# Nanobody substitutions against a Variovorax phage baseplate protein

The target is a phage baseplate protein from Variovorax, or possibly one domain of it: MSSLADSDLLHVWETMRRQTLPRRAAALLAVVAPGMTSDQLAGMRLGERERRLLDLHARCFGPRLSCVADCPQCGETFEFELDARALSAGWPDPAEVAQPASIETHDYRVDMHLPTVADSIAASDGHDAAQAYTTLLQRCLVCTTPTGETVAPEALPPALLQEAAARMESADPAAELMISMPCPACDAVLNEPLDLCAFCWAEVEARAPRLLAEVHALASHYGWSEADILAMSRIRRDAYLGMVSS

The starting nanobody, numbered sequentially along its chain: QVQLVESGGGVVQPGRSLRLSCAASGFTGIITAMGWYRQAPGKQRELVASIIPGIDKTNYADSVKGRFTISRDNSKNTMYLQMNSLKPEDTAVYYCARYDLVFGRSSAEYVYWGQGTQVTVSS

Predicted complex (target, then binder):
Amino acid sequence: MSSLADSDLLHVWETMRRQTLPRRAAALLAVVAPGMTSDQLAGMRLGERERRLLDLHARCFGPRLSCVADCPQCGETFEFELDARALSAGWPDPAEVAQPASIETHDYRVDMHLPTVADSIAASDGHDAAQAYTTLLQRCLVCTTPTGETVAPEALPPALLQEAAARMESADPAAELMISMPCPACDAVLNEPLDLCAFCWAEVEARAPRLLAEVHALASHYGWSEADILAMSRIRRDAYLGMVSS
Amino acid sequence: QVQLVESGGGVVQPGRSLRLSCAASGFTGIITAMGWYRQAPGKQRELVASIIPGIDKTNYADSVKGRFTISRDNSKNTMYLQMNSLKPEDTAVYYCARYDLVFGRSSAEYVYWGQGTQVTVSS
Repeated sequence: MSSLADSDLLHVWETMRRQTLPRRAAALLAVVAPGMTSDQLAGMRLGERERRLLDLHARCFGPRLSCVADCPQCGETFEFELDARALSAGWPDPAEVAQPASIETHDYRVDMHLPTVADSIAASDGHDAAQAYTTLLQRCLVCTTPTGETVAPEALPPALLQEAAARMESADPAAELMISMPCPACDAVLNEPLDLCAFCWAEVEARAPRLLAEVHALASHYGWSEADILAMSRIRRDAYLGMVSS
Repeated sequence: QVQLVESGGGVVQPGRSLRLSCAASGFTGIITAMGWYRQAPGKQRELVASIIPGIDKTNYADSVKGRFTISRDNSKNTMYLQMNSLKPEDTAVYYCARYDLVFGRSSAEYVYWGQGTQVTVSS
């Protein structure tokens, strides 16, 4: 698995800046894993996607995940950090991830397929959260009656849908991470989903303008092309940048 | 069975020191933070100090800054609160708390509490 070259970072930033987070995640993973086919990426389970995004962040942006939270009780904005290596050490065993067994009731049979990168992308194309949820249900559940007739998942009893969701979450627990933190300003406890693609994308957004500024400074001073500047080692580029700014 | 057990409380004179311990057992989750809270009679429980393990980020209530130090021994799954220059207003039951990162949205507890240990500062 390779790191993210500066030219690849700029390309992903420029092409994916108007896309949904699941599409951005897929683009980043495709760049850092060139041996992975598009079918392998599309079929990747979400827990594995998250594991790979954590690894990508640690290798390309550093092991510290910089987080900003707003307290829902007092409105205080505060920063905290997570260590990607600690998260990786506690990661659920990927060998234990398997499709859940079917649920059978008197009235229904529910077959479940763990969501994939492709399913997440399809859901993200919806207009709102309700449409995204419906898309995931339709792609991930096959619901039949005892006589074999197909039933729309959204027509199932809510308790059965909740059981199916719980089984899928238990089968691939790394697909959704929840963090608990104390507010530093009040007594509230924050419970937040951790979205690793958002952290990776925030790093892309921070670095792309800085790379362009570096290219601008060196190109305007030395007359070198963008391609030649981006091909320099970080050490050499930093040395030249130091000469220009002094 | 997850458990947090506080120890080290007692009765001390003003200006003296105490060291509280919180021993954790039975946990399999990923810790995101630990903290000490206190509750005086008739008052609301308040955060005293917190720590994010691994990156050594600490936070303190203004009333204890410079006097109290939170620390952790990773090898023993134990958190400490060193309380120096104790004042009568520090008199309270002290509780430790543990905050976890959990995988999945289903119904896991995110915050765990100990039973508390009494600290009394009086002459």

All structures and binding effects described here are computed predictions, and none has been measured.

## Step 1: G104I

G104, in the nanobody's CDR3, forms main-chain hydrogen bonds with target P173 and E176. Isoleucine here is predicted to weaken binding, so the starting design remains the reference, the best design so far. The variant has no reliable pose; a β-branched residue may resist the backbone conformation these bonds require.

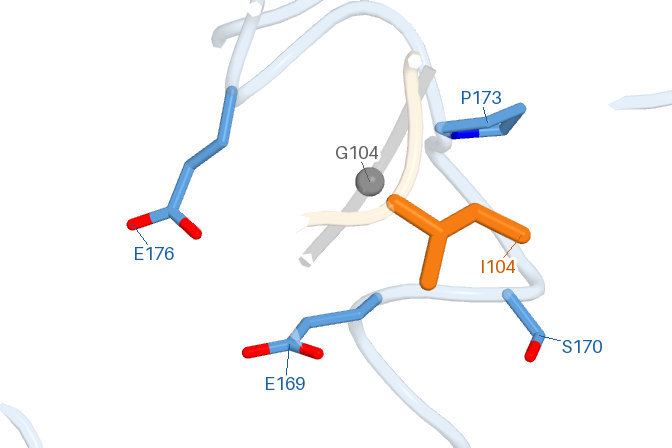
G104I, with the old residue in gray, the new one in orange and target E169, S170, P173 and E176 in blue. In every panel, a dashed line is a polar contact in that particular model; the text follows the consensus of the predictions, so the two can differ.

## Step 2: D100S

D100 of CDR3 pairs its backbone with that of target S180. Serine brings a large predicted loss and is dropped. The complex cannot be modelled confidently, and a main-chain contact does not explain why. Perhaps the carboxylate helps shape the loop.

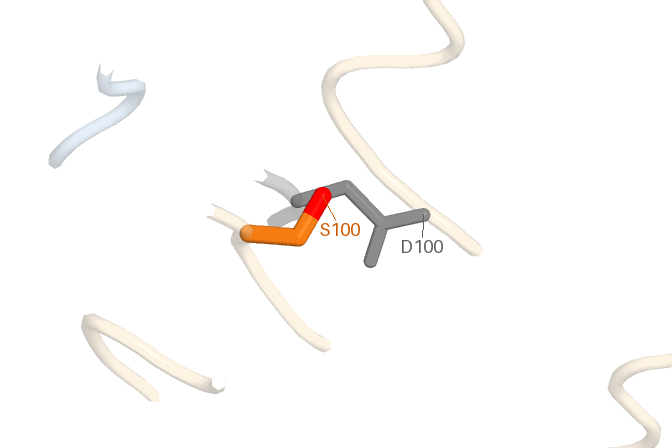
D100S, with no target residue near enough to draw.

## Step 3: G54L and Y99M

G54 in CDR2 has no persistent target contact, while Y99 in CDR3 lies against target S180, M181, P182 and V189. The double variant is predicted to bind more tightly and becomes the reference.

L54 reaches target F80, L82 and M181, and M99 keeps all of the tyrosine's partners except P182. The pose also shifts. Nanobody I30 picks up target L82 and A86, I52 moves from M181 to P182, I55 leaves E81, and S106 loses its hydrogen bond to E169. Leucine plausibly covers a hydrophobic patch while flexible methionine eases the fit, but their contributions cannot be separated here.

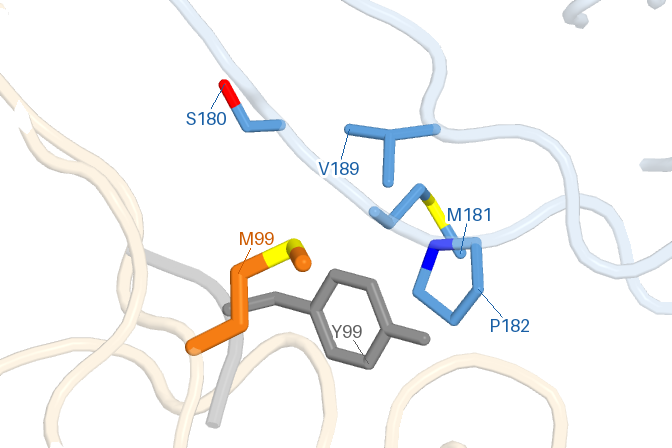
Y99M beside target S180, M181, P182 and V189.

## Step 4: L101F

L101 of CDR3 sits among target L82, L87, L177 and I179. Phenylalanine is expected to enhance affinity and is carried forward. The ring touches target L87, M178 and I179, while nanobody G104 loses its bond to E176. It may fill this nonpolar site better, though the contacts alone do not account for the gain.

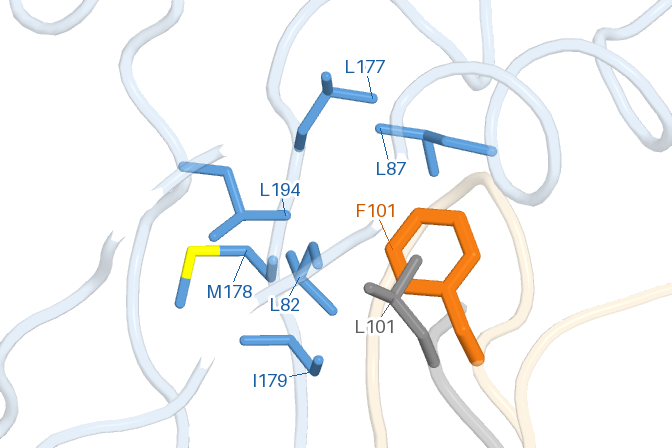
L101F among target L82, L87, L177, M178, I179 and L194.

## Step 5: I55M and M99V

I55 in CDR2 rests on target F80 and P184, and M99 on target S180, M181 and V189. Together the substitutions are predicted to be strongly deleterious, and neither is kept. No dependable pose emerges. Valine may be too short at 99, or methionine too mobile at 55.

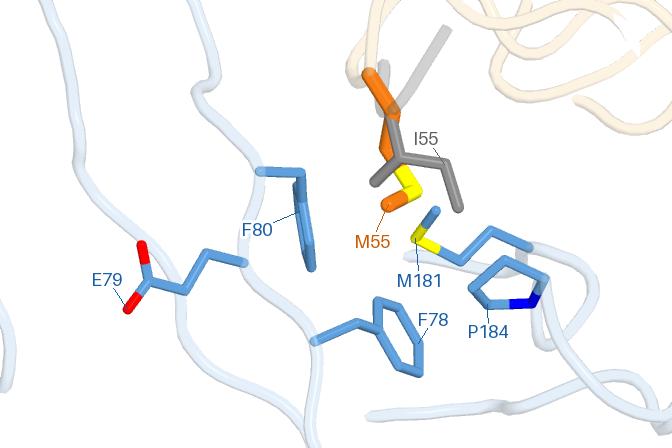
I55M near target F78, E79, F80, M181 and P184.

## Step 6: P53I and M99Y

P53 in CDR2 makes no stable contact, whereas M99 meets target S180, M181 and V189. This pair is expected to reduce affinity sharply, so the reference stands. The nanobody cannot be placed with confidence. Removing proline could loosen CDR2, or tyrosine could crowd the shifted interface.

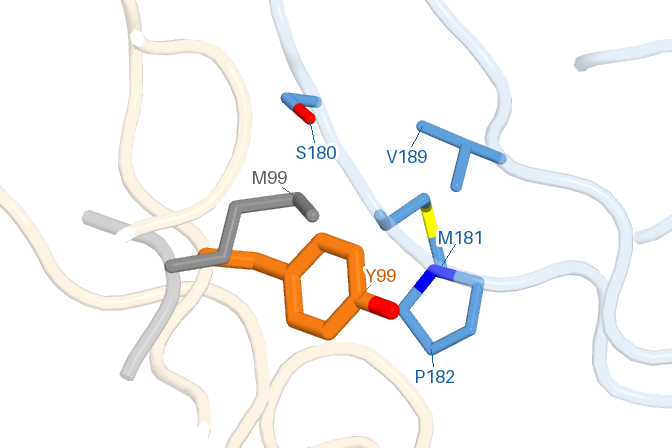
M99Y with target S180, M181, P182 and V189.

## Step 7: F103E and A108I

F103 of CDR3 nestles among target G90, W91, P92, P173, A174 and L177; A108, in the same loop, only grazes V189 and N191. The predicted loss is large, and both substitutions are discarded. There is no trustworthy pose to inspect. Burying a carboxylate in a nonpolar pocket is the likelier cause, although added bulk at 108 may contribute.

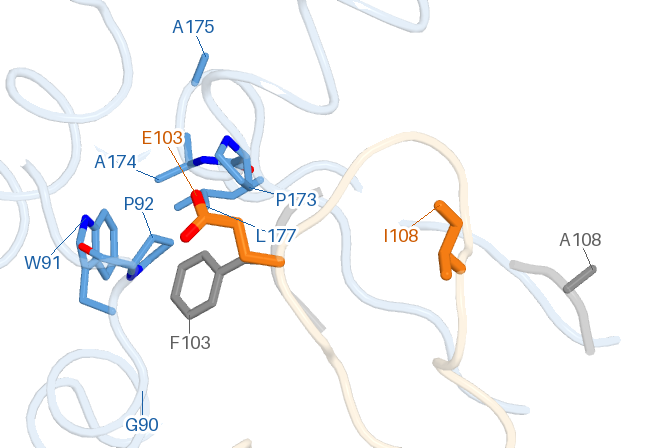
F103E and A108I laid onto the reference pose, with target G90, W91, P92, P173, A174, A175 and L177.

## Step 8: M99Y

Nanobody M99, against target S180, M181 and V189, now changes alone. The variant is predicted to bind much more weakly, so methionine stays. Again the pose is uncertain, and tyrosine alone could explain step 6. Since the starting design accommodates Y99, context seems to matter: the ring may not fit the arrangement adopted with L54 and F101.

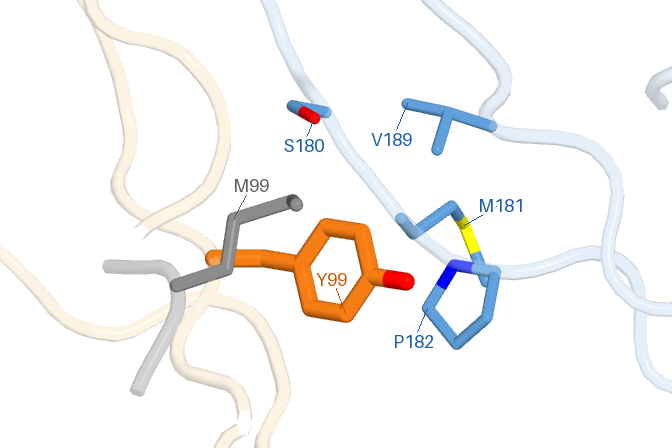
M99Y alone, beside target S180, M181, P182 and V189.

## Step 9: I52N

I52 in CDR2 lies against target P182 and P184. Asparagine is predicted to weaken binding greatly and is not retained. No convincing complex results. Proline rings offer a nonpolar surface and no NH donor, so an amide would probably shed water with little compensation.

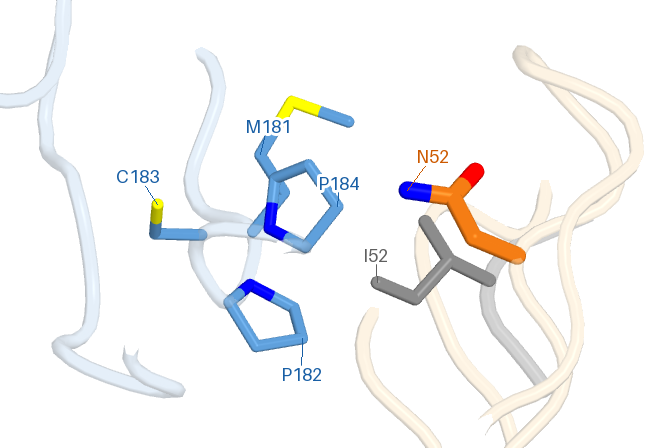
I52N beside target M181, P182, C183 and P184.

## Step 10: T32H

T32 in CDR1 touches target I179 and M181 and hydrogen-bonds to the S180 backbone. With histidine comes a large predicted loss, leaving the reference unchanged. The binding mode is unresolved, but imidazole is probably too bulky to reproduce threonine's close approach to the strand.

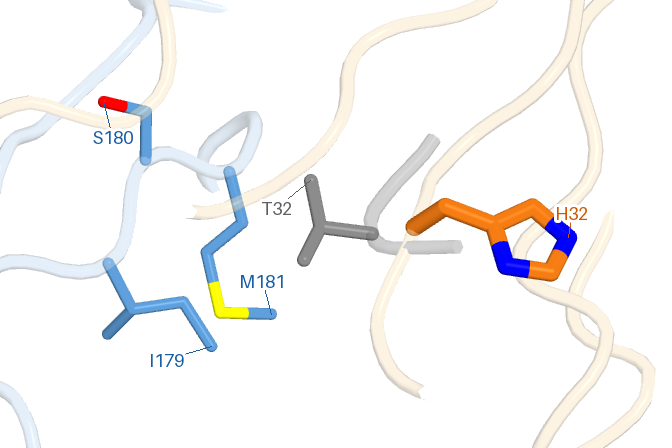
T32H superimposed on the reference pose, with target I179, S180 and M181.

## Step 11: P53I and F101I

Nanobody P53 has no steady partner, and F101 contacts target L87, M178 and I179. The pair is predicted to strengthen binding greatly, giving a new reference.

I53 also has no lasting contact, while I101 engages target L82, I179 and L194. Main-chain bonds form from nanobody D100 to target S180 and from V102 to M178, and M99 reaches P182. Nanobody I30 and T32 release L82 and M181, respectively. Isoleucine favors extended backbones and may help CDR3 pair with the target strand, though an indirect contribution from I53 remains possible.

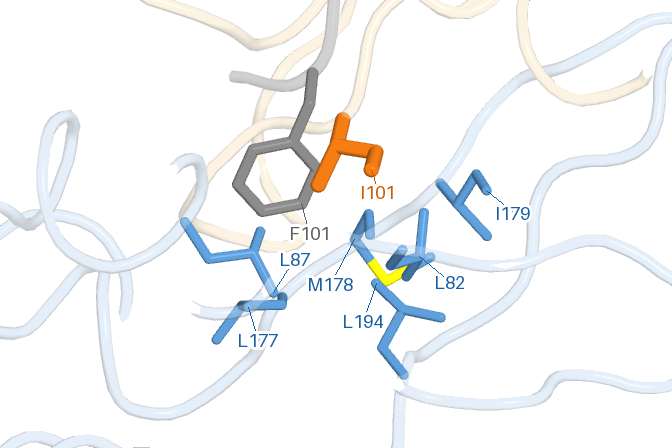
F101I among target L82, L87, L177, M178, I179 and L194.

## Step 12: F103I

Nanobody F103 still occupies the pocket of target G90, W91, P92, P173, A174 and L177. Isoleucine is predicted to be strongly deleterious and is set aside. It misses G90 and P173, while nanobody T32 loses target I179 and I101 loses L194. Hydrophobicity alone seems insufficient without the ring's reach and flat face.

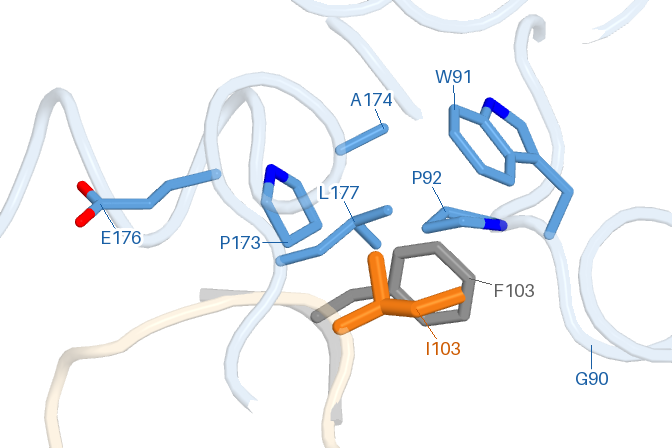
F103I with target G90, W91, P92, P173, A174, E176 and L177.

## Step 13: Y110H

Y110 in CDR3 hydrogen-bonds through its backbone to target S180 and leans on N191. Histidine is predicted to be neutral, and the reference keeps tyrosine. H110 preserves both contacts and adds a hydrogen bond to N191, which may merely replace one with water.

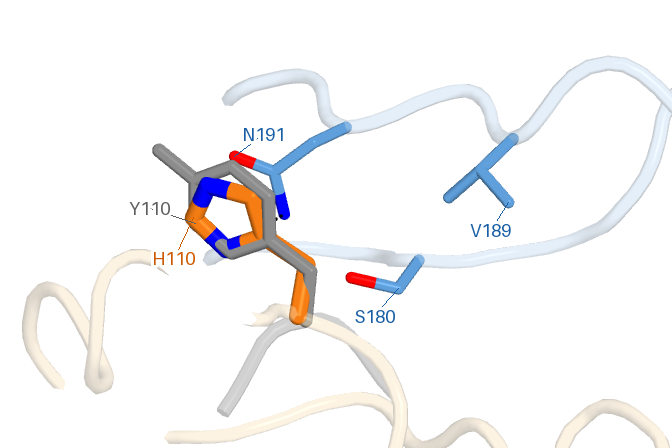
Y110H near target S180, V189 and N191.

## Step 14: I101L

Nanobody I101 fits against target L82, I179 and L194. Its isomer is expected to reduce affinity substantially, so isoleucine remains. Leucine exchanges L194 for target L87 and L177; nanobody L54 loses M181, and Y110 its bond to S180. With I53 held constant, this isolates a preference at 101, probably for β-branching and the packing it permits.

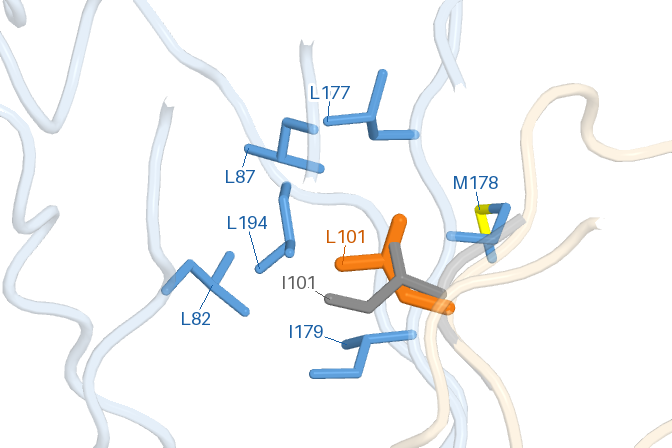
I101L among target L82, L87, L177, M178, I179 and L194.

## Step 15: K57L

K57 in CDR2 donates a hydrogen bond to the backbone of target P184. The leucine variant is predicted to bind far more weakly and is dropped. L57 touches P184 but cannot bond to its carbonyl, and a new bond from nanobody Y110 to target N191 apparently does not compensate. The lost donor or its positive charge likely matters.

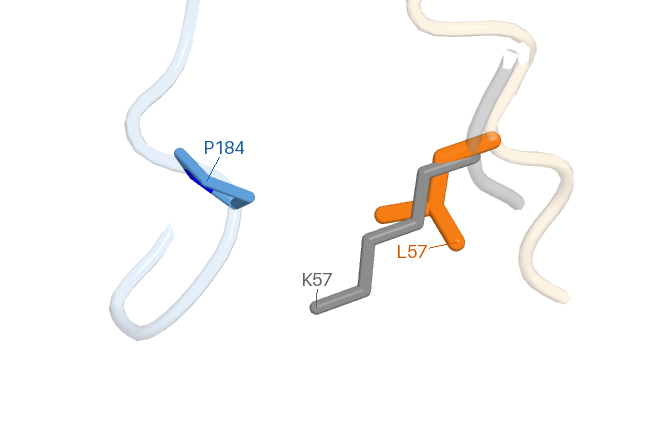
K57L beside target P184.

## Step 16: F103Y

The ring of nanobody F103 contacts target G90, W91, P92, P173, A174 and L177. Adding a hydroxyl gives a predicted loss, and phenylalanine is retained. Y103 hydrogen-bonds to the backbones of target L87 and G90 but leaves A174. Nanobody I101 also loses L194, and Y110 its bond to S180. Satisfying the hydroxyl may displace the ring and disturb the rest of CDR3.

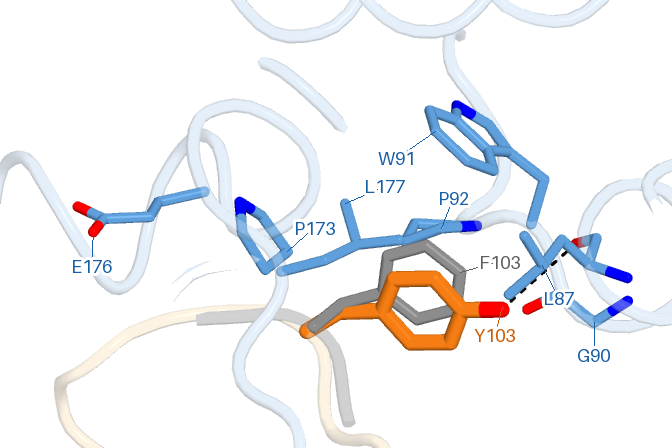
F103Y with target L87, G90, W91, P92, P173, E176 and L177.

## The final design: P53I, G54L, Y99M and L101I

The step 11 design ranks highest and is predicted to bind much more tightly than the start, with a confidently modelled interface: QVQLVESGGGVVQPGRSLRLSCAASGFTGIITAMGWYRQAPGKQRELVASIIILIDKTNYADSVKGRFTISRDNSKNTMYLQMNSLKPEDTAVYYCARMDIVFGRSSAEYVYWGQGTQVTVSS

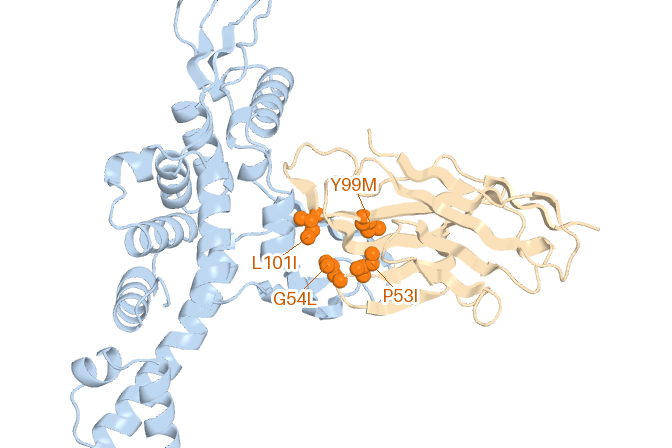
The final complex, with the target in pale blue, the nanobody in pale orange and side chains that differ from the start as orange spheres.

## What this target wants from a binder

The predictions favor a CDR3 that pairs its backbone with target M178 and S180 through V102 and D100, anchored by well-fitted hydrophobic side chains. Among the residues tried, they prefer methionine at 99 against target M181 and V189, isoleucine at 101 against L82, I179 and L194, and phenylalanine at 103 between W91 and P173. Aspartate at 100 and glycine at 104 are also favored, probably for loop geometry.

In the other loops, the models favor small, polar T32 beside the target strand, nonpolar I52 on the target's prolines, and K57 as a donor to the P184 backbone. Nanobody L54 and I55 cover the patch around target F80, although neither is tested alone, nor is I53.

The predictions argue against bulk at nanobody positions 32 and 104, an amide at 52, leucine at 57 or 101, tyrosine at 99 in the shifted pose, and smaller or more polar residues at 103. Extra hydrogen bonds from 103 or 110 bring no predicted gain, which suggests that side-chain fit and backbone pairing should come first.